A phenylalanine on a β-strand was the landmark of this site, set among leucines, isoleucines and valines, with a tyrosine on another strand. The target was a cupin domain-containing protein from Alphaproteobacteria, and the binder a 64-residue minibinder. Every structure and outcome here was computed, not measured, so the predicted effects on binding may be mistaken.

The target sequence was: MKKISVPDRLSGIDPTGPDILGQFAVSGSAMVGLVHIPAGSTDHFWERHGDGDEILYVLEGRACFTALSEDGSPTVKDAAPGDLLILARNEAHQAHIQKDLRLIFITPQEGNEAWTDDPSVTPRH

The starting binder was: MKTITIRNYRVTEDGKTYTAFAFIDENGKELEVVRQTDEGAEVIAPEDFDKDLAELVGEVEIEY

Folding the sequences together gives this model.
């Protein structure tokens, strides 16, 4: 068993990327991690996970997630504390962060892509 | 202070293996279970999760 304190891990750290807490066994490898995402910081970021689904559990904040199906049709879901989201394999997704978001993620170890639709923003994943 | 515990299970059912994640609050109540198979991930009710078929393979406890 591993115990992790969110206040300790996030204290005094500027949001620069996810904090990886460990690995879980799945049909391959998956990482379990913690992230703090500032409000308005991800409006131009897109992600896709080629090796499996991503599972998010919202601890604090508020966001709106958009996922695109194979034909480009969007699905939009709100996220609030206690919500669990599943971001399906290969579906491109983006989040609009309304209140600073803190969440746990379970994400495939490999096959992950991130990009931006704004050339002034550097992708970090 | 709030706590969430995530338990990772390998489940064998009818010769097939799949992954499950249980999300547990500070009182030991199972809030949600995610079943992940070759066909994708889905949320299932904790009552539908048969722990007799499951092997605990990972666990983290997060205090927030």
């Amino acid at each position: 068993m591993k115990k992790i304190s969110v206040p300790d891990r996030l204290s005094g750290i500027d949001p620069t990327g996810p904090d990886i807490l460990g690995q879980f066994a799945v049909s391959g490898s998956a990482m379990v991690g913690l992230v703090h995402i500032p409000a308005g910081s991800t409006d131009h970021f897109w992600e896709r996970h080629g090796d499996g689904d991503e599972i998010l559990y919202v601890l604090e904040g508020r966001a709106c997630f958009t996922a695109l199906s194979e034909d480009g049709s969007p699905t939009v879901k709100d996220a609030a504390p206690g919500d669990l989201l599943i971001l399906a394999r290969n579906e491109a997704h983006q989040a609009h962060i309304q209140k600073d978001l803190r969440l746990i993620f379970i994400t495939p170890q490999e096959g992950n892509e991130a990009w931006t639709d704004d050339p002034s923003v550097t992708p970090r994943h | 202070m709030k706590t969430i515990t995530i338990r990772n299970y390998r489940v064998t059912e009818d010769g097939k293996t799949y992954t499950a994640f249980a999300f547990i609050d500070e009182n030991g109540k199972e809030l949600e279970v995610v079943r992940q198979t070759d066909e994708g991930a889905e949320v299932i009710a904790p009552e539908d999760f048969d722990k007799d078929l499951a092997e605990l393979v990972g666990e983290v406890e997060i205090e927030y």

In the starting model, the binder's I6, F21, F23 and V60 lay against a hydrophobic surface that included the target's F24, I55 and Y57, while the binder's last strand paired with the target's first. Each step made substitutions in the binder and was compared with the reference, the best design up to then.

The first step, Q36->R, was predicted to be very harmful. The glutamine had only grazed the target's V26 and D53, and the variant could not be placed reliably. A long, charged side chain may have been awkward beside that valine, despite the nearby aspartate.

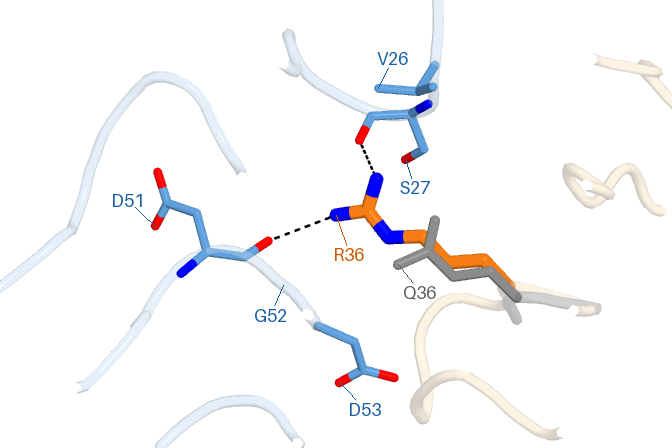
Q36->R near the target's V26, S27 and D53, with the old side chain gray, the new one orange and target residues blue. In every panel, a dashed line is a polar contact in that particular model; the text goes by what most predictions agree on, which may be fewer bonds.

E59->D brought a large predicted loss. The glutamate had rested against the target's M1, and with aspartate no dependable complex emerged. That contact alone did not explain so large an effect.

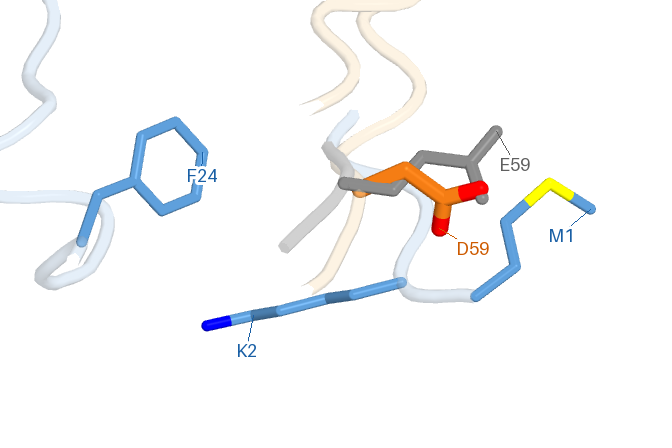
E59->D beside the target's M1, K2 and F24.

Next came E32->F, A45->P and V60->A, together predicted to be severely damaging. The binder's E32 had brushed the target's L84, A45 had no lasting contact, and V60 had leaned on the target's F24. The binding mode became uncertain. Alanine may have left F24 poorly covered, though the substitutions could not be judged separately.

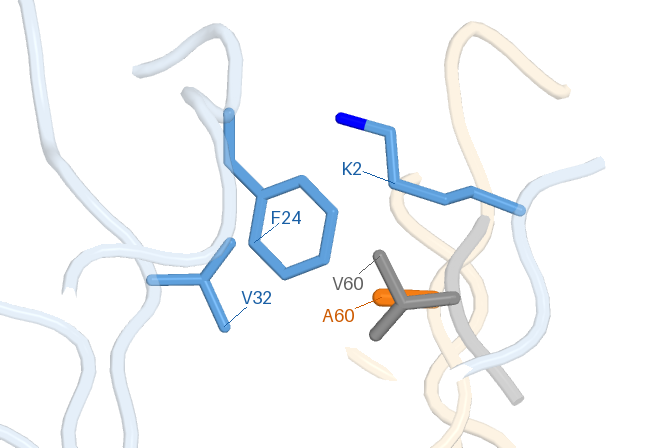
V60->A, overlaid on the earlier pose, with the target's K2, F24 and V32.

For I4->F, G40->R and V57->T, the predicted effect was strongly negative. The binder's I4 had packed against the target's Y57, while G40 and V57 had skimmed the target's D53 and A25, respectively. No trustworthy arrangement remained. Crowding at Y57 or the loss of a flexible loop glycine could have been responsible.

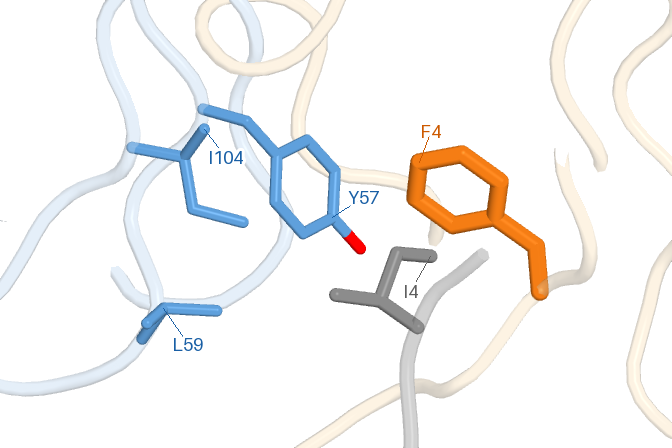
I4->F, overlaid on the earlier pose, with the target's Y57, L59 and I104.

F21->N, F23->K and E61->L also gave a large predicted loss. The binder's F21 had covered the target's F24, V26, I55 and I106, and its F23 had covered I55, Y57 and L84. Its E61 had paired with the backbone of the target's K2 and I4. The variant found no convincing position, plausibly because polar groups were costly to bury where the rings had been.

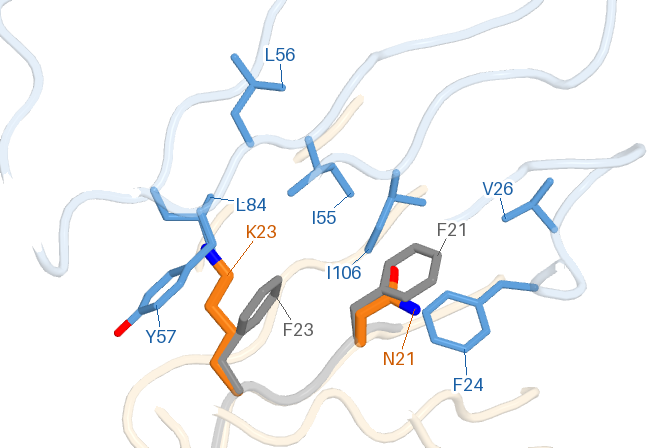
F21->N and F23->K, overlaid on the earlier pose, with the target's F24, V26, I55, Y57, L84 and I106.

Q36->E was predicted to be harmful. The glutamine's light touch on the target's V26 and D53 gave way to an uncertain pose. Since arginine had also fared badly, this position seemed to prefer a neutral side chain. The starting design was still the reference.

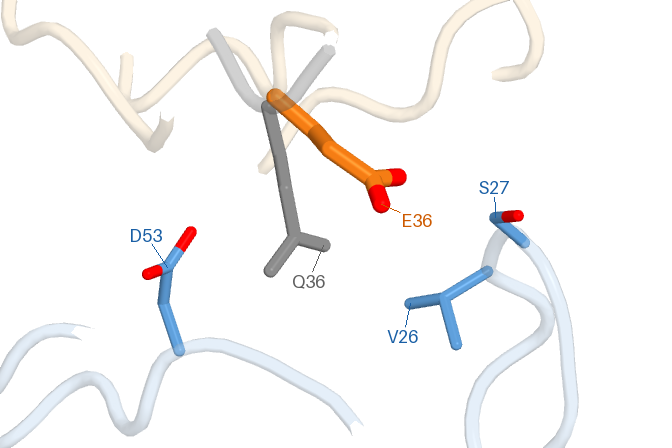
Q36->E, overlaid on the earlier pose, with the target's V26, S27 and D53.

M1->P, E32->D and E61->L were predicted to be tolerated, with no real gain, and were not kept. The binder's first residue stayed clear of the target, and D32 still only brushed the target's L84. L61 preserved the strand pairing and added packing on the target's M1. Elsewhere, the binder's V43 gained the target's I86, while its F23 lost I55. The tolerance of leucine here suggested that the earlier loss had come from replacing the phenylalanines.

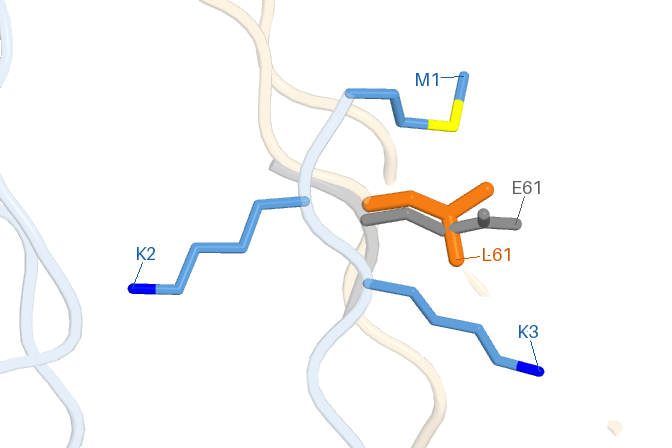
E61->L beside the target's M1, K2 and K3.

The step combining E32->H, E42->T and V60->I produced a large predicted gain and became the reference. Where glutamate had hardly reached the target's L84, histidine packed on both Y57 and L84 and hydrogen-bonded to the backbone of G82. Its ring offered both a flat face and polar nitrogens. Isoleucine, one carbon larger than valine, kept the target's F24 and also reached its V32. T42, like the glutamate before it, only grazed the target's I86. H32 and I60 were the likely contributors, but neither was tested alone.

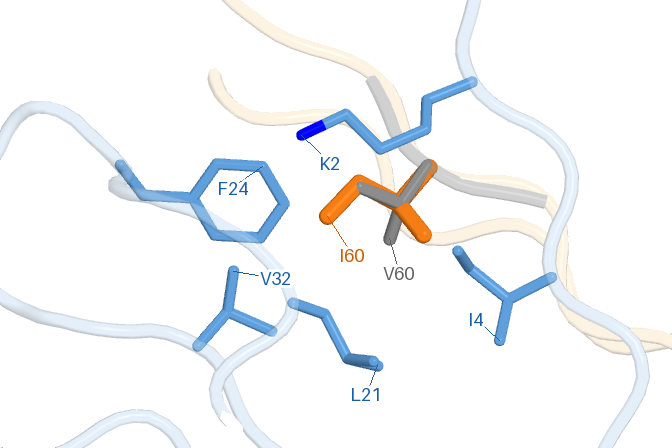
V60->I among the target's I4, L21, F24 and V32.

M1->A, H32->M and E61->S were predicted to be highly damaging, and the model no longer settled on a complex. The binder's M1 had made no steady contact, and its E61 had paired with the target through the backbone and rested on the target's M1. Methionine could not reproduce the histidine's hydrogen bond to the target's G82, one possible cause among these substitutions.

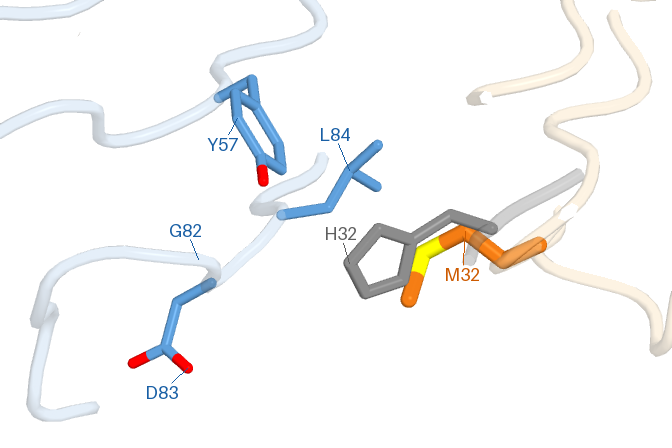
H32->M, overlaid on the earlier pose, with the target's Y57, G82 and L84.

V43->E was predicted to be helpful and was carried into the new reference. Both side chains made only glancing contact with the target's L84 and I86, and the binder's E63 stopped packing on the target's K3. The contacts did not account for the gain, though glutamate may have suited a largely exposed position.

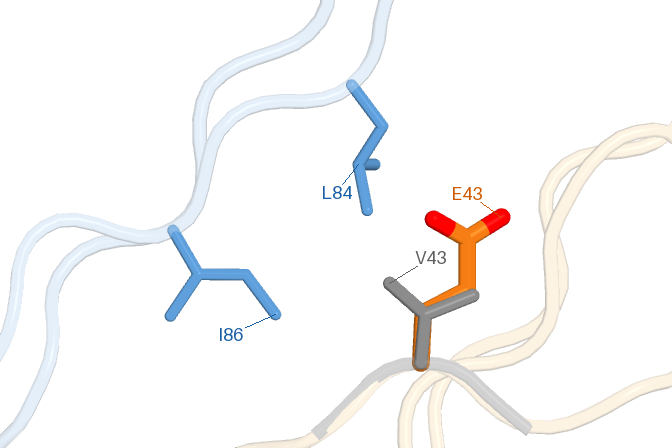
V43->E near the target's L84 and I86.

E59->S was predicted to be harmless but no better, so the reference stood. Serine gave up the packing on the target's M1 and the backbone bond to K2, while the binder's V34 and I60 picked up the target's I86 and L21, respectively. Side-chain length was evidently dispensable here, leaving the aspartate result unexplained.

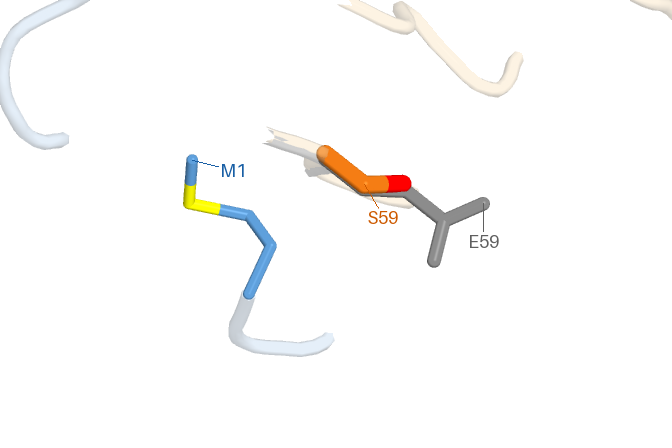
E59->S beside the target's M1.

With E43->T, I60->V and I62->V, the predicted effect was sharply negative. The binder's I60 had packed on the target's F24 and V32, and its I62 on I104. Now the binder sat somewhere else, with both valines against the target's W115 and T43 near P74 and V76. Trimming the isoleucines may have loosened the original fit, although the step also removed the favorable glutamate.

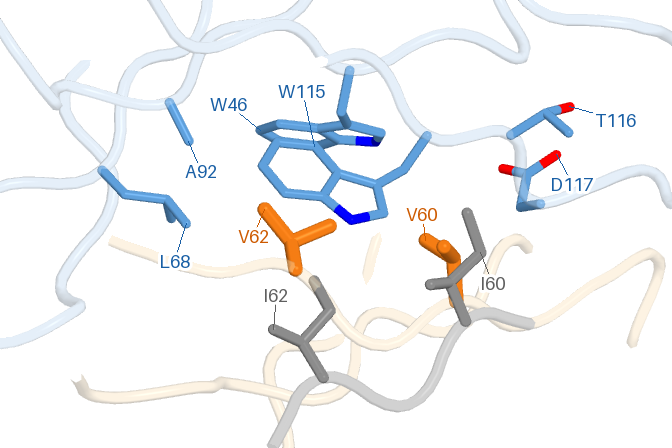
I60->V and I62->V, with the old binder overlaid on the new pose, near the target's W46, L68 and W115.

I6->R, E61->D and E63->M led to a heavy predicted loss. The binder's I6 had nestled against the target's F24 and I104, and both glutamates had paired with the target's first strand. No reliable pose was found. Arginine would have put a charge on a hydrophobic surface, and aspartate generally favors strands poorly, so either could have contributed.

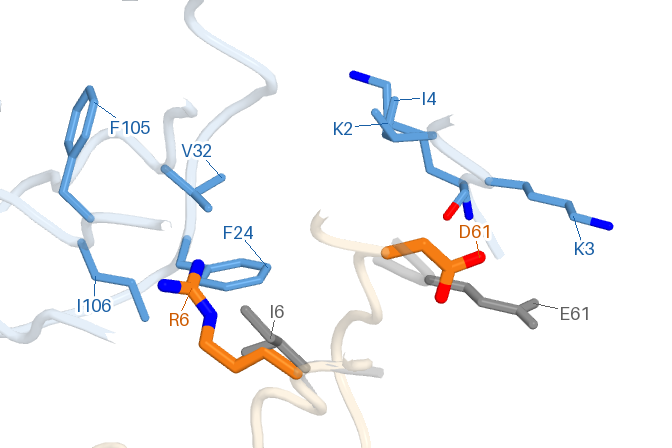
I6->R and E61->D, overlaid on the earlier pose, with the target's K2, K3, I4, F24 and V32.

Y64->M was predicted to be damaging. Tyrosine had touched the target's V6 and L59, but methionine kept only L59. The binder's E59 also lost the target's M1 and K2, and its Q36 lost V26. A new salt bridge from the binder's E63 to the target's K3 did not compensate. The broad ring may have steadied the whole strand.

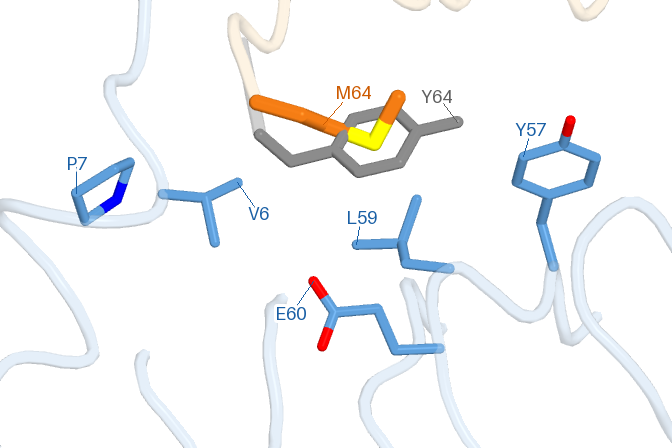
Y64->M near the target's V6, P7 and L59.

V34->I, V57->L and E61->I amounted to a predicted loss. The binder's I34 added the target's I86 to its contacts with I55 and L84, and L57 still barely reached the target's A25. I61 kept the strand pairing and packed on the target's M1 and K3. The salt bridge to K3 appeared again, while the binder's E59 slipped off the target's M1. These mostly added contacts did not explain the outcome.

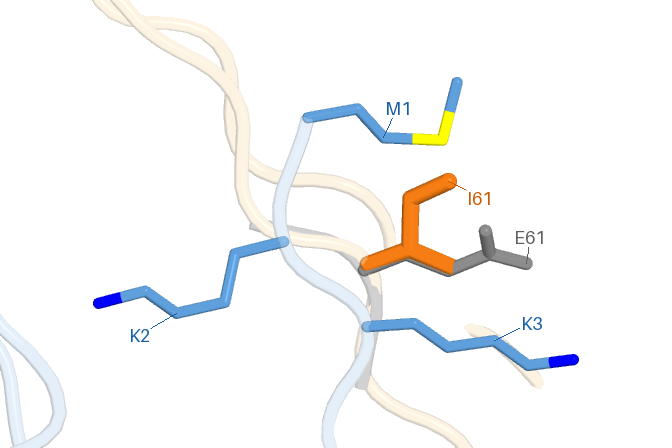
E61->I beside the target's M1, K2 and K3.

E59->Y, I60->D and E63->Q were predicted to be very harmful. Y59 stayed on the target's M1 but lost the backbone bond to K2, while Q63 kept its strand pairing. D60 left the target's F24 and V32 for K2 and I4. The pose shifted, separating the binder's I6, N8 and F21 from the target's F24, A25 and V26, respectively. A carboxylate in place of a hydrophobic anchor was the likeliest cause.

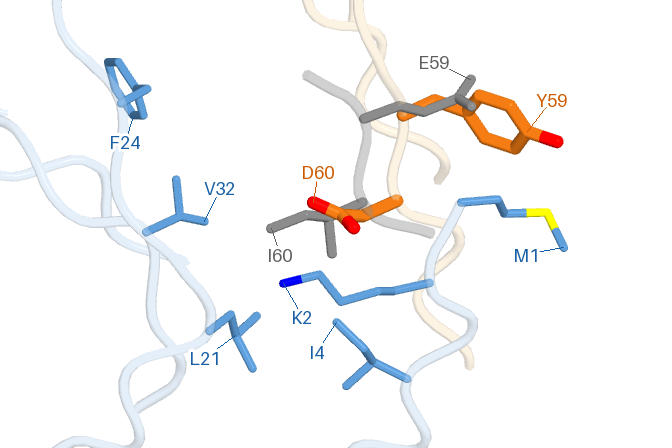
I60->D and E59->Y among the target's M1, K2, I4, F24 and V32.

For N8->Y, the predicted effect was negative. Like asparagine, tyrosine packed on the target's F24 and hydrogen-bonded to the backbone of A25. The binder's A41 gained the target's I55, but its I6 lost F24, suggesting that the bulky ring had disturbed its neighbor's fit.

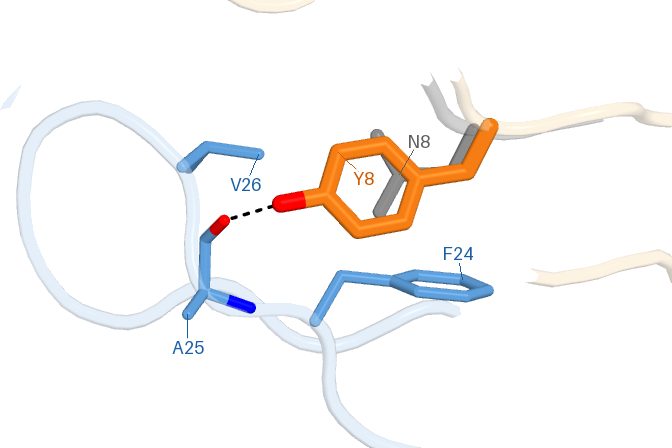
N8->Y beside the target's F24, A25 and V26.

F23->Y, G40->A and E43->D gave a large predicted loss and no credible complex. The binder's F23 had lain on the target's I55, Y57 and L84, where a hydroxyl may have been hard to accommodate. Its G40 and E43 had made only faint contacts, but a stiffer loop or a shorter acid could also have mattered.

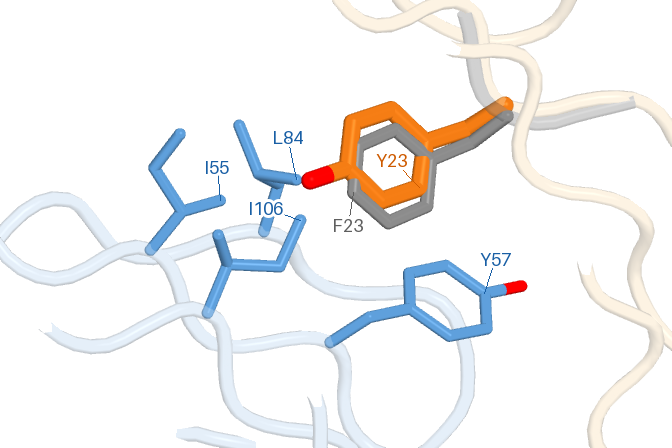
F23->Y, overlaid on the earlier pose, with the target's I55, Y57, L84 and I106.

The best design overall carried E32->H, E42->T, V43->E and V60->I. It showed a large predicted gain over the start, with a confidently modelled interface.

Its sequence was: MKTITIRNYRVTEDGKTYTAFAFIDENGKELHVVRQTDEGATEIAPEDFDKDLAELVGEIEIEY

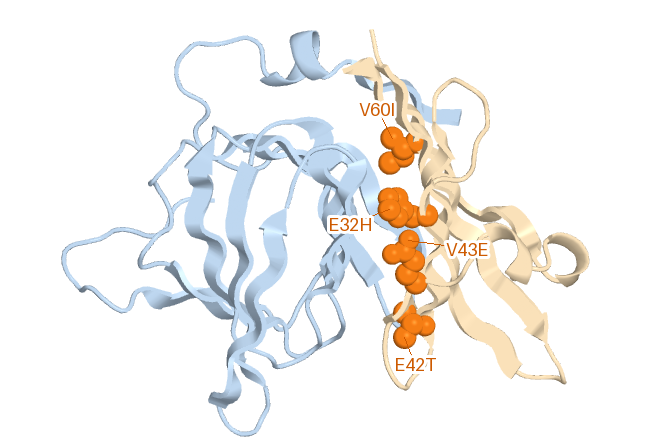
The final complex, with the target pale blue, the binder pale orange and the side chains that differ from the start as orange spheres.

What the predictions favored, then, was a closely fitted hydrophobic face. The binder's F21 and F23 covered the patch around the target's I55, its I6 and I60 met the target's F24, and its I4, V34 and I62 extended the packing. At the rim, the preferred binder had a histidine at 32 reaching the target's G82 backbone, a neutral glutamine at 36, a glutamate at 43, a compact asparagine at 8 and a tyrosine at 64. Binder positions 59, 61 and 63 paired with the target's first strand through their backbones, with some side-chain freedom at 59 and 61.

The predictions argued against charge at binder position 36, aspartate at 59, bulk at 8 and trading the ring at 64 for methionine. They also disfavored polar or smaller side chains in the hydrophobic face, though that evidence came from combined substitutions. Extra contacts alone did not ensure a predicted gain, and the favored design added its own while preserving the fit around the target's F24.